Engineer: Which surface does this antibody Fv cover on its target, a HEAT repeat domain-containing protein from Enterobacterales?

The target sequence is: MSTTAISRLVDLTRDTNNDVKTAAIYALGESGYKTTATISRLTDLTRDINNDVKIAAIKALGRILRPDTATH

The starting design is: VH: EVQLVESGAEVKKPGSSVKVSCKASGYTFNRYDMHWVRQAPGQGLEWMGGILTIIGQAYYAQKFQGRVTITADESTSTAYMELSSLRSEDTAVYYCARTDSDTSFNIAVWGQGTTVTVSS VL: QSALTQPASVSGSLGQSVTISCTGTSSFDLGDVLVSWYQQHPGKAPNLMIYEDKRASGVSNRFSGSKSGNTASLTISGLQAEDEADYYCSSVTESNSAVFGGGTKLTVL

The two are predicted to dock like this:
């Protein structure tokens, strides 16, 4: 996945539409792109007041933190 | 004010090790990756590795894998880079450098540099 | 070897414009990655000038960045003596590794 695409996903996690935000969060988790910033962002989102956003962030954080099994 | 202050210059013999420290201030240490970049005299910038400060996980350039160890201590807001089995080619200025913003895609804040000289 | 290729040197006259190129390889295509530019005067740490197509805080509008295909460009207009420095392009890879170009020495004539 390109760093241009990752940057866009991170921006979309701040979208005001909760469906778009949730989709971006899931996609960021699926990317496996680990930085202090992406992990911090997902961690902060686990405290979101919207339950769908919170659940997405919890799942994405678990996924992004798992050991890398797809070495590239 | 965001600052990165590195330890002082070092003179080392071949075969020894050097450990450079980088004390951070003015920001939340575990919110940003820290990188290490070196520059030999008259040469360009060379990325050595970095660390995910939030989880303490280091990652290294292939060239330095096995010789470099990058660590961080959140309680003191200090990052460390240790380079072992030193050779004359390791004579360089060593920079710590913090990423900018949420995405960690650029290196915005640099330490003053630590000169390491390897000579017999 | 760097995955980013820069010319070793570029020169320009006071008041003119110069462009410094940064080209990826077939295996490291710049079209999909963010590119940054750093200026370094002798004896000093690098300064971030451009990230993507944006200027870093406090950087003169004489500096601009662009990217087309596999080539990123730093353009400096209205050249001043202070612009004489080394310039590096950089990108962060998919594996969170950074790469720097080999650097370009700008001489102001």
């Amino acid at each position: 996945m390109s760093t241009t695409a990752i940057s866009r996903l991170v921006d979309l996690t701040r979208d005001t539409n909760n469906d778009v935000k949730t989709a971006a969060i899931y996609a960021l988790g699926e990317s496996g792109y680990k930085t202090t910033a992406t992990i911090s962002r997902l961690t902060d989102l686990t405290r979101d007041i919207n339950n769908d956003v919170k659940i997405a962030a919890i799942k994405a954080l678990g996924r992004i933190l798992r050991p890398d099994t797809a070495t590239h | 004010e965001v600052q990165l202050v590195e330890s002082g210059a070092e003179v080392k013999k071949p075969g020894s090790s050097v450990k450079v420290s980088c004390k951070a201030s003015g920001y939340t240490f575990n919110r940003y990756d820290m990188h290490w970049v070196r520059q030999a005299p008259g040469q360009g910038l060379e990325w050595m590795g970095g660390i995910l400060t939030i989880i303490g996980q280091a990652y290294y350039a292939q060239k330095f894998q096995g010789r470099v160890t990058i660590t961080a201590d959140e309680s003191t807001s200090t990052a460390y880079m240790e380079l072992s089995s030193l050779r004359s080619e390791d004579t360089a200025v060593y920079y710590c450098a913090r990423t900018d913003s949420d995405t960690s895609f650029n290196i915005a804040v640099w330490g003053q540099g630590t000169t390491v000289t390897v000579s017999s | 070897q760097s995955a980013l290729t820069q010319p070793a040197s570029v020169s320009g006259s006071l008041g003119q414009s110069v462009t410094i190129s940064c080209t990826g390889t077939s295996s490291f295509d710049l079209g999909d990655v963010l590119v940054s530019w750093y200026q370094q005067h002798p004896g000093k740490a690098p300064n971030l000038m451009i990230y993507e197509d944006k200027r870093a805080s406090g950087v003169s509008n004489r500096f601009s960045g662009s990217k087309s295909g596999n080539t990123a460009s730093l353009t400096i207009s209205g050249l001043q003596a202070e612009d004489e420095a080394d310039y590096y392009c950089s990108s962060v890879t998919e594996s969170n590794s950074a790469v720097f170009g080999g650097g370009t020495k700008l001489t102001v004539l």

Analyst: It covers a threonine-rich patch where two helices begin, one at Thr3 and the other at Thr36, along with the loops leading into them. VL sits mainly over the first and VH over the second. Numbering is sequential along each chain, and residues without a VH or VL label belong to the target. All structures and outcomes here are computed predictions, not measurements, and real binding may differ.

Engineer: What does the first step, VH Leu52Ile + VL Val33Asn, do?

Analyst: Predicted affinity increases, making this the best design so far. In CDR-H2, VH Ile52 keeps leucine's contacts with Lys34 and Thr35 and also reaches Thr36. In CDR-L1, valine only grazes the target, whereas VL Asn33 hydrogen-bonds to the backbone and side chain of Thr3. Nearby, VH Thr53 gains a hydrogen bond to Thr36. Either replacement could be responsible, and both carry forward.

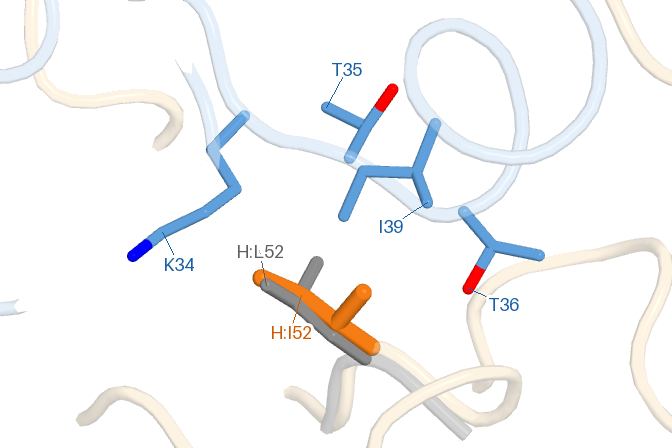
VH Leu52Ile beside Lys34, Thr35, Thr36 and Ile39, with the old side chain gray, the new one orange and target residues blue. The close-ups each come from a single predicted structure, whose polar contacts are dashed; the discussion ignores those that don't recur across predictions.

Engineer: What about VH Ile107Met?

Analyst: It is predicted to be harmless, with no benefit, so isoleucine stays. Neither side chain at this CDR-H3 position keeps in contact with the target, which probably explains the tolerance.

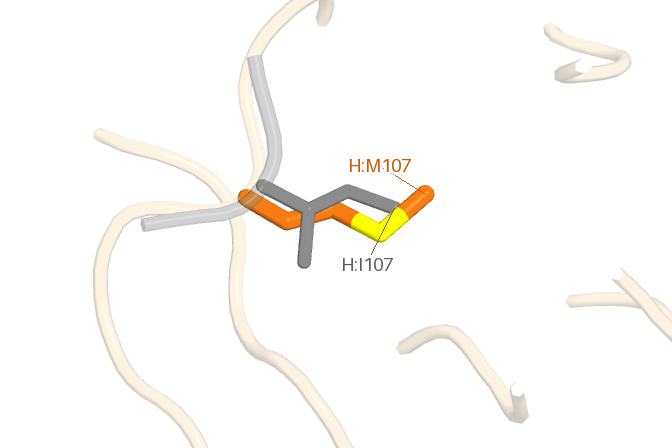
VH Ile107Met, with no target residue near enough to draw.

Engineer: How does VH Ile52Phe + VL Leu34Phe fare?

Analyst: The pair is expected to hurt and is dropped. VH Phe52 loses isoleucine's contact with Thr36, and VH Thr53 loses its side-chain hydrogen bond there. In CDR-L1, VL Phe34 rests against Thr3 and Ser7 instead of Thr3 and Thr4. A ring may fit poorly at VH position 52, though the two effects cannot be separated.

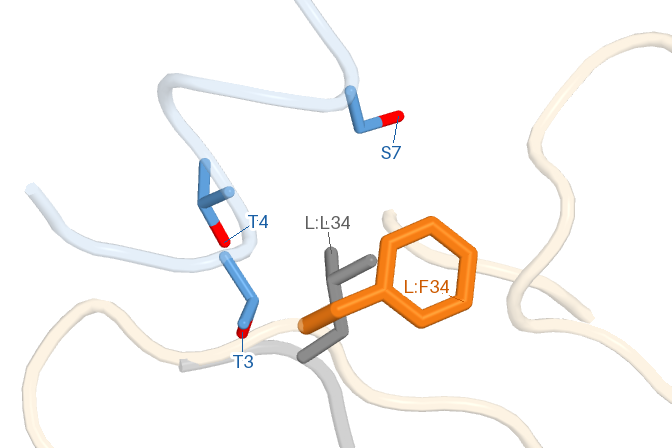
VL Leu34Phe with Thr3, Thr4 and Ser7.

Engineer: And VH Tyr32Val + VH Ile55Pro?

Analyst: Predicted affinity falls sharply, and neither is kept. VH Tyr32, in CDR-H1, only brushes Thr36, while VH Ile55 lies against hydrophobic Ile39 and Leu65. The variant cannot be placed reliably, so its contacts are unknown. Proline might distort CDR-H2, or the tyrosine might support its own loop.

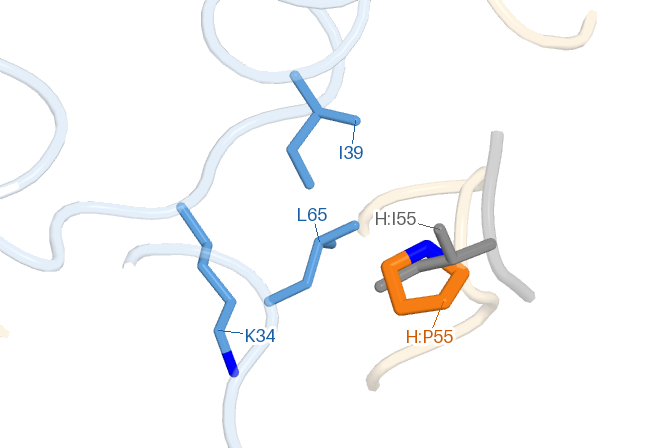
VH Ile55Pro with Lys34, Ile39 and Leu65.

Engineer: What happens with VL Asp32Gly?

Analyst: Predicted affinity holds about level, and aspartate stays. Its side-chain contacts with Ser2 and Thr4 disappear, but glycine hydrogen-bonds through its backbone to Ser2, Thr3 and Thr4. This CDR-L1 position seems to work mainly through the main chain.

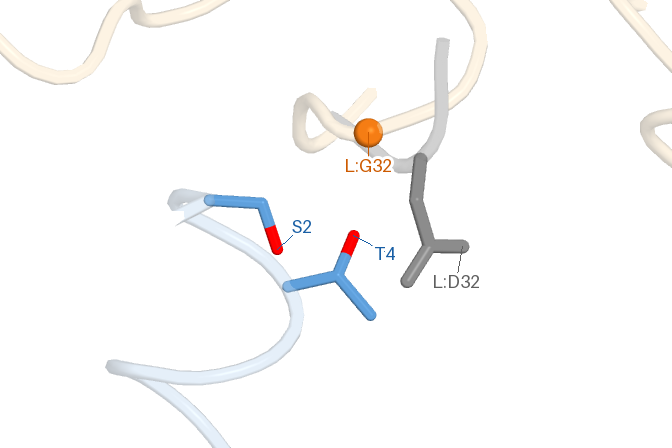
VL Asp32Gly with Ser2 and Thr4.

Engineer: What does VH Asp102Ser do?

Analyst: It is computed to be neutral and is not adopted. CDR-H3 loses a salt bridge to Arg14, and serine only skims Ala37 and Ser40. Added packing by VH Phe105 may compensate, or the bridge may be worth little, as is common for charges exposed to water.

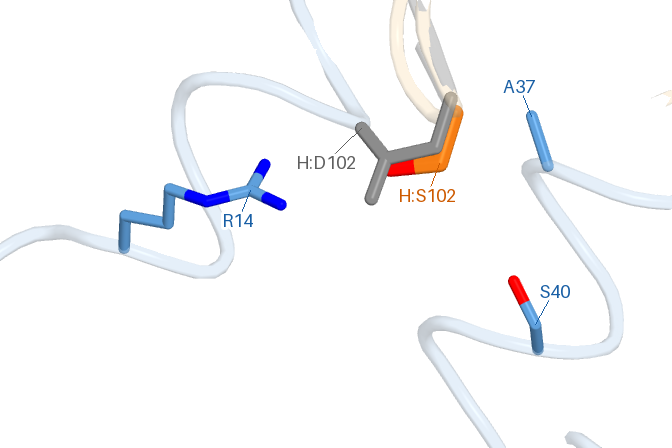
VH Asp102Ser with Arg14, Ala37 and Ser40.

Engineer: How about VH Tyr32Gly + VH Ile52Glu?

Analyst: That step is predicted to be very harmful and is discarded. No dependable bound arrangement emerges. Glutamate would put a charge where isoleucine fits against Lys34, Thr35 and Thr36, and burying a charge is costly. Glycine could also loosen CDR-H1, although the tyrosine hardly meets the target.

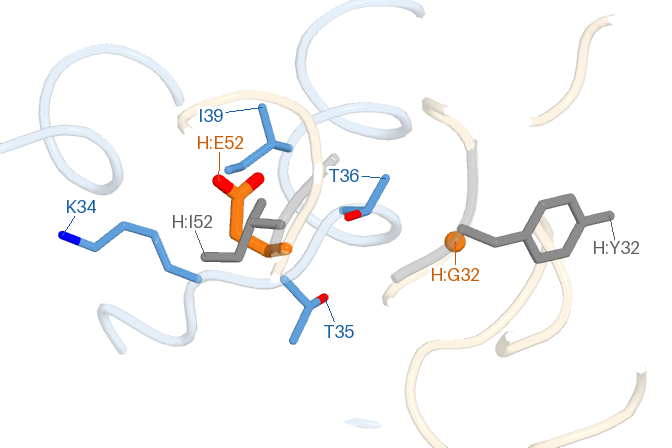
VH Tyr32Gly + VH Ile52Glu with Lys34, Thr35, Thr36 and Ile39.

Engineer: And VH Ile52Ser + VH Ile54Ser?

Analyst: Predicted affinity decreases steeply, so both isoleucines stay. Together they cover Lys34 through Thr36, plus Ile39 and Ser40. Small polar serines probably cannot fill that space, though the variant's placement is too uncertain to show its contacts.

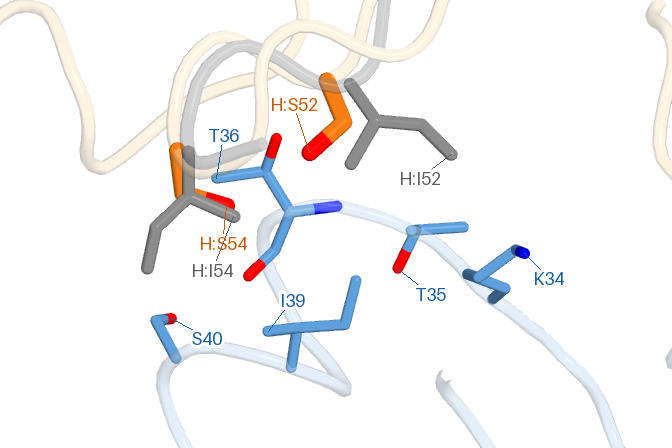
VH Ile52Ser + VH Ile54Ser laid onto the earlier design's pose, with Lys34, Thr35, Thr36, Ile39 and Ser40.

Engineer: What comes of VH Ile52Tyr + VL Glu52Asn?

Analyst: It is computed to be strongly unfavorable and is set aside. Of isoleucine's partners, VH Tyr52 retains only Thr35, and VH Thr53 again loses its side-chain bond to Thr36. In CDR-L2, VL Asn52 gives up a marginal contact with Ser7. The resemblance to phenylalanine suggests that rings crowd CDR-H2, but the VL replacement may contribute.

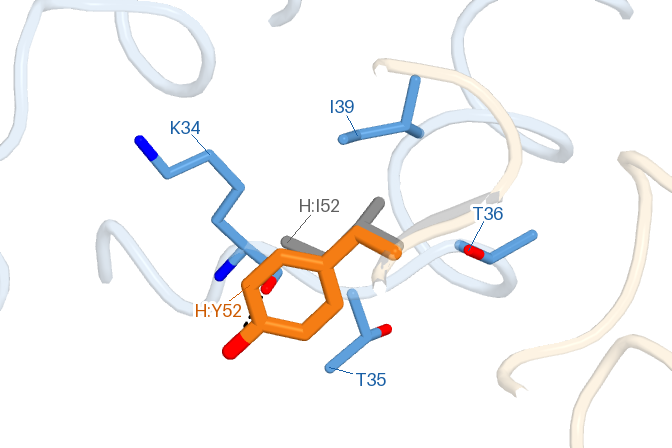
VH Ile52Tyr with Lys34, Thr35, Thr36 and Ile39.

Engineer: What about VL Thr93Met + VL Ser95Gln?

Analyst: This CDR-L3 pair is expected to help and joins the best design so far. The old residues have little or no target contact. VL Met93 makes a backbone hydrogen bond to Tyr33, and VL Gln95 lightly touches Tyr33 and Asp68. VH Phe105 packs more widely, while VH Asp102 loses its bridge to Arg14. The benefit may come from shifted loops more than from the new side chains.

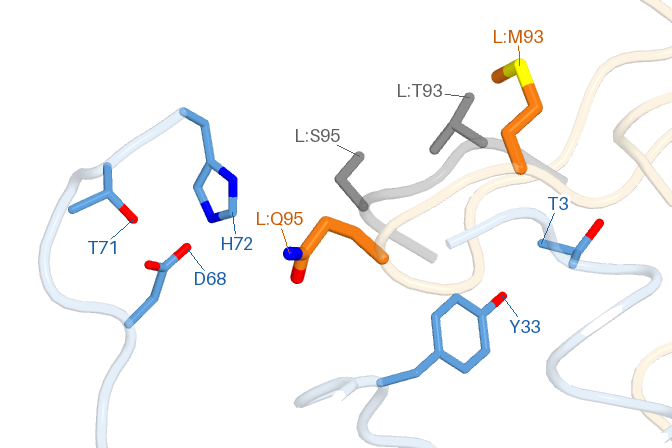
VL Thr93Met + VL Ser95Gln with Thr3, Tyr33, Asp68, Thr71 and His72.

Engineer: How does VH Ile54Gln + VH Gln57Asp compare?

Analyst: Predicted affinity falls a long way, and the pair is rejected. VH Gln54 still meets Ile39 and now hydrogen-bonds to Ser40, but loses isoleucine's packing against Thr36. The VH Thr53 side-chain bond goes too. VH Asp57 loses glutamine's faint contact with Lys34, despite the opposite charges. A new hydrogen bond apparently does not offset a poorer fit around Thr36.

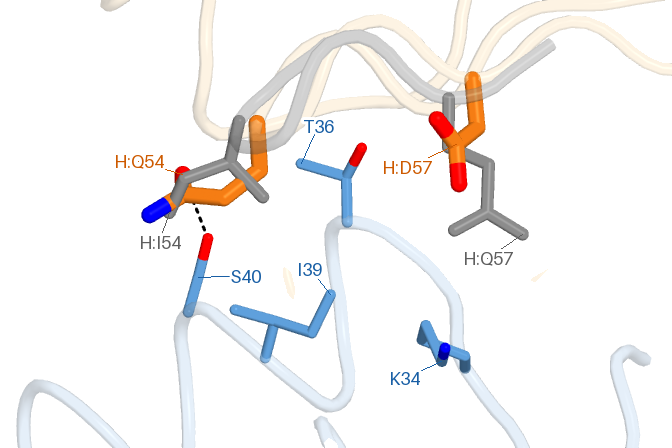
VH Ile54Gln + VH Gln57Asp with Lys34, Thr36, Ile39 and Ser40.

Engineer: And VL Asp32Lys + VL Tyr51Arg?

Analyst: They are predicted to be harmless but bring no gain, so neither is kept. VL Lys32 preserves the backbone bonds to Ser2 and Thr4 despite the reversed charge, consistent with the glycine result. In the framework, VL Arg51 loses only a glancing contact with Ser7.

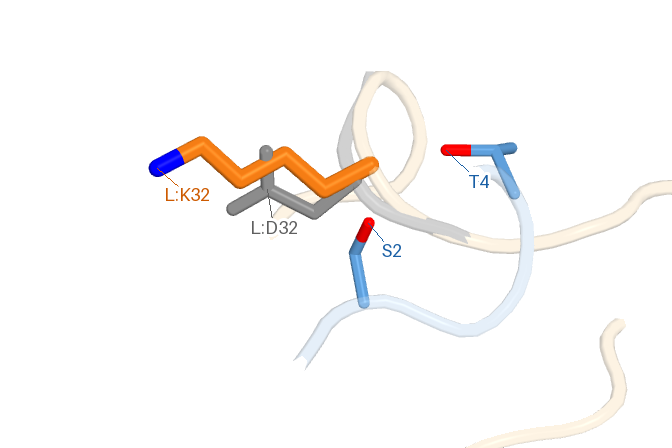
VL Asp32Lys with Ser2 and Thr4.

Engineer: What does VH Thr99Gly do?

Analyst: Predicted affinity rises, and this becomes the best design so far. Neither residue has a steady target contact, so the effect looks indirect, perhaps through glycine letting CDR-H3 settle differently. VH Gln57 gains a hydrogen bond to Lys34, and VH Asp102 meets Val10 but nears like-charged Asp11. Some packing is lost elsewhere, so the contacts do not clearly explain the gain.

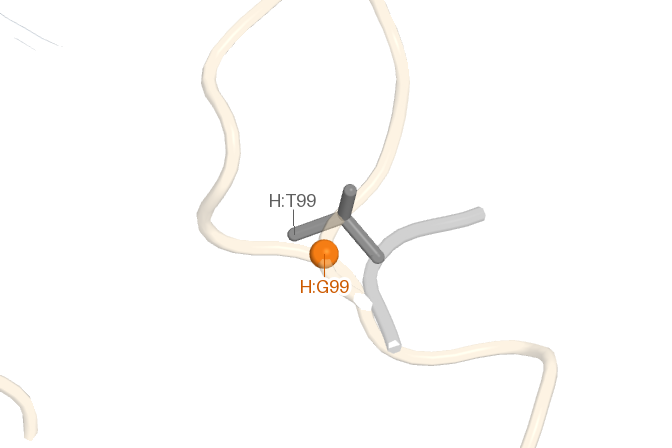
VH Thr99Gly, with no target residue close enough to show.

Engineer: How about VH Thr53Tyr + VL Asn96Ile?

Analyst: The step is computed to be unfavorable and is not retained. VH Tyr53 keeps the backbone bond to Thr36 but loses the one from threonine's hydroxyl. In CDR-L3, asparagine lies against Tyr33 and Thr35, whereas VL Ile96 scarcely reaches Thr35. Either loss could matter.

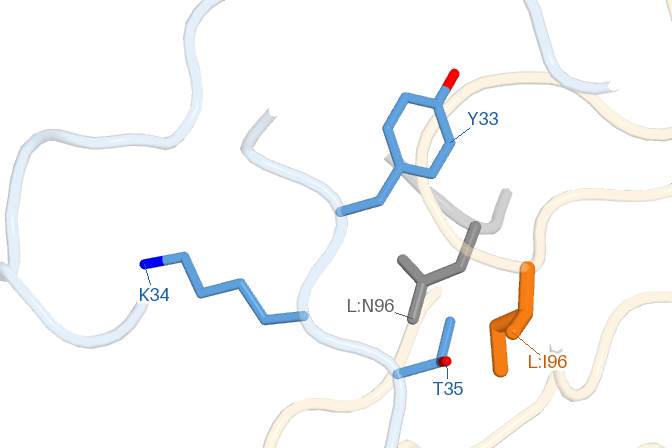
VL Asn96Ile with Tyr33, Lys34 and Thr35.

Engineer: What happens with VL Met93Thr + VL Gln95Ser?

Analyst: Restoring these starting residues is predicted to be helpful, and both carry forward. VL position 93 only grazes Thr3 and Tyr33 either way, and serine drops glutamine's faint contacts with the target's tail. VH Asp33 gains packing against Thr36. The contacts do not explain why both directions are favored in turn. VH Gly99 may alter the preference, or the predictions may simply vary.

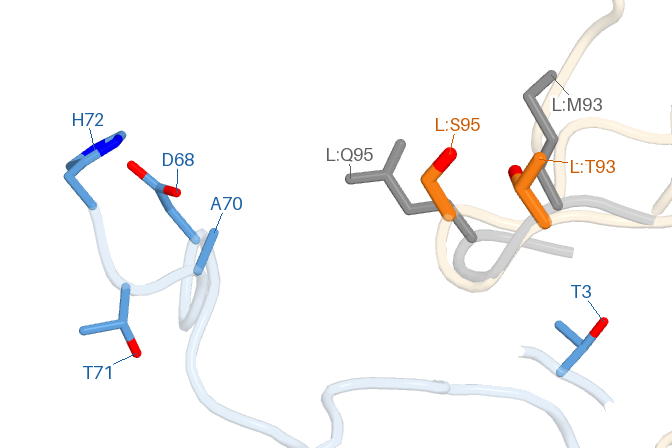
VL Met93Thr + VL Gln95Ser with Thr3, Asp68, Ala70, Thr71 and His72.

Engineer: Which design is best overall?

Analyst: The one carrying VH Leu52Ile + VH Thr99Gly + VL Val33Asn. Its predicted affinity is far above the start's, and its interface is modelled with confidence.

Its sequence is: VH: EVQLVESGAEVKKPGSSVKVSCKASGYTFNRYDMHWVRQAPGQGLEWMGGIITIIGQAYYAQKFQGRVTITADESTSTAYMELSSLRSEDTAVYYCARGDSDTSFNIAVWGQGTTVTVSS VL: QSALTQPASVSGSLGQSVTISCTGTSSFDLGDNLVSWYQQHPGKAPNLMIYEDKRASGVSNRFSGSKSGNTASLTISGLQAEDEADYYCSSVTESNSAVFGGGTKLTVL

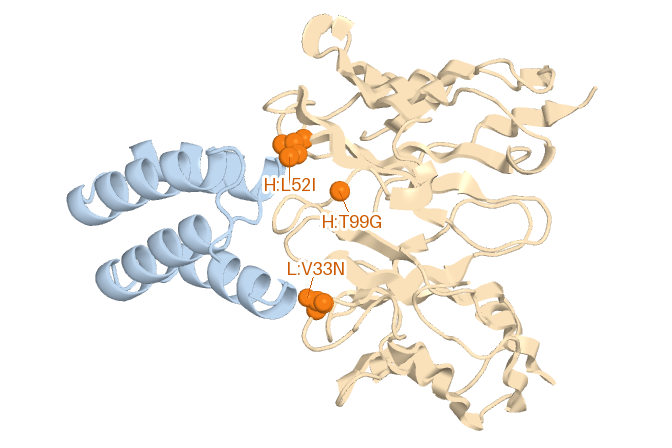
The whole final complex, with the target pale blue, the binder pale orange and side chains that differ from the start as orange spheres.

Engineer: So what does this target want from a binder?

Analyst: The predictions favor a close fit at the start of both helices. Around Thr36, that means branched hydrophobic side chains, VH Ile52, VH Ile54 and VH Ile55, with hydrogen bonds from the short polar VH Asp33 and VH Thr53. Around Thr3, it means an amide at VL Asn33, aliphatic packing from VL Leu34, and backbone bonds from VL position 32, where the side chain matters little. Glycine is favored at VH position 99. VH Arg31 pairs with Asp44 and VH Asp102 with Arg14 and Arg41, though the aspartate appears dispensable in an earlier design.

The predictions disfavor aromatic, charged or small polar residues at VH position 52, polar ones at VH 54, proline at VH 55, a bulky ring at VH 53, and shrinking VH Tyr32. These cautions all come from paired replacements, so each is an inference, with the most consistent evidence pointing to the fit of CDR-H2 around Thr36.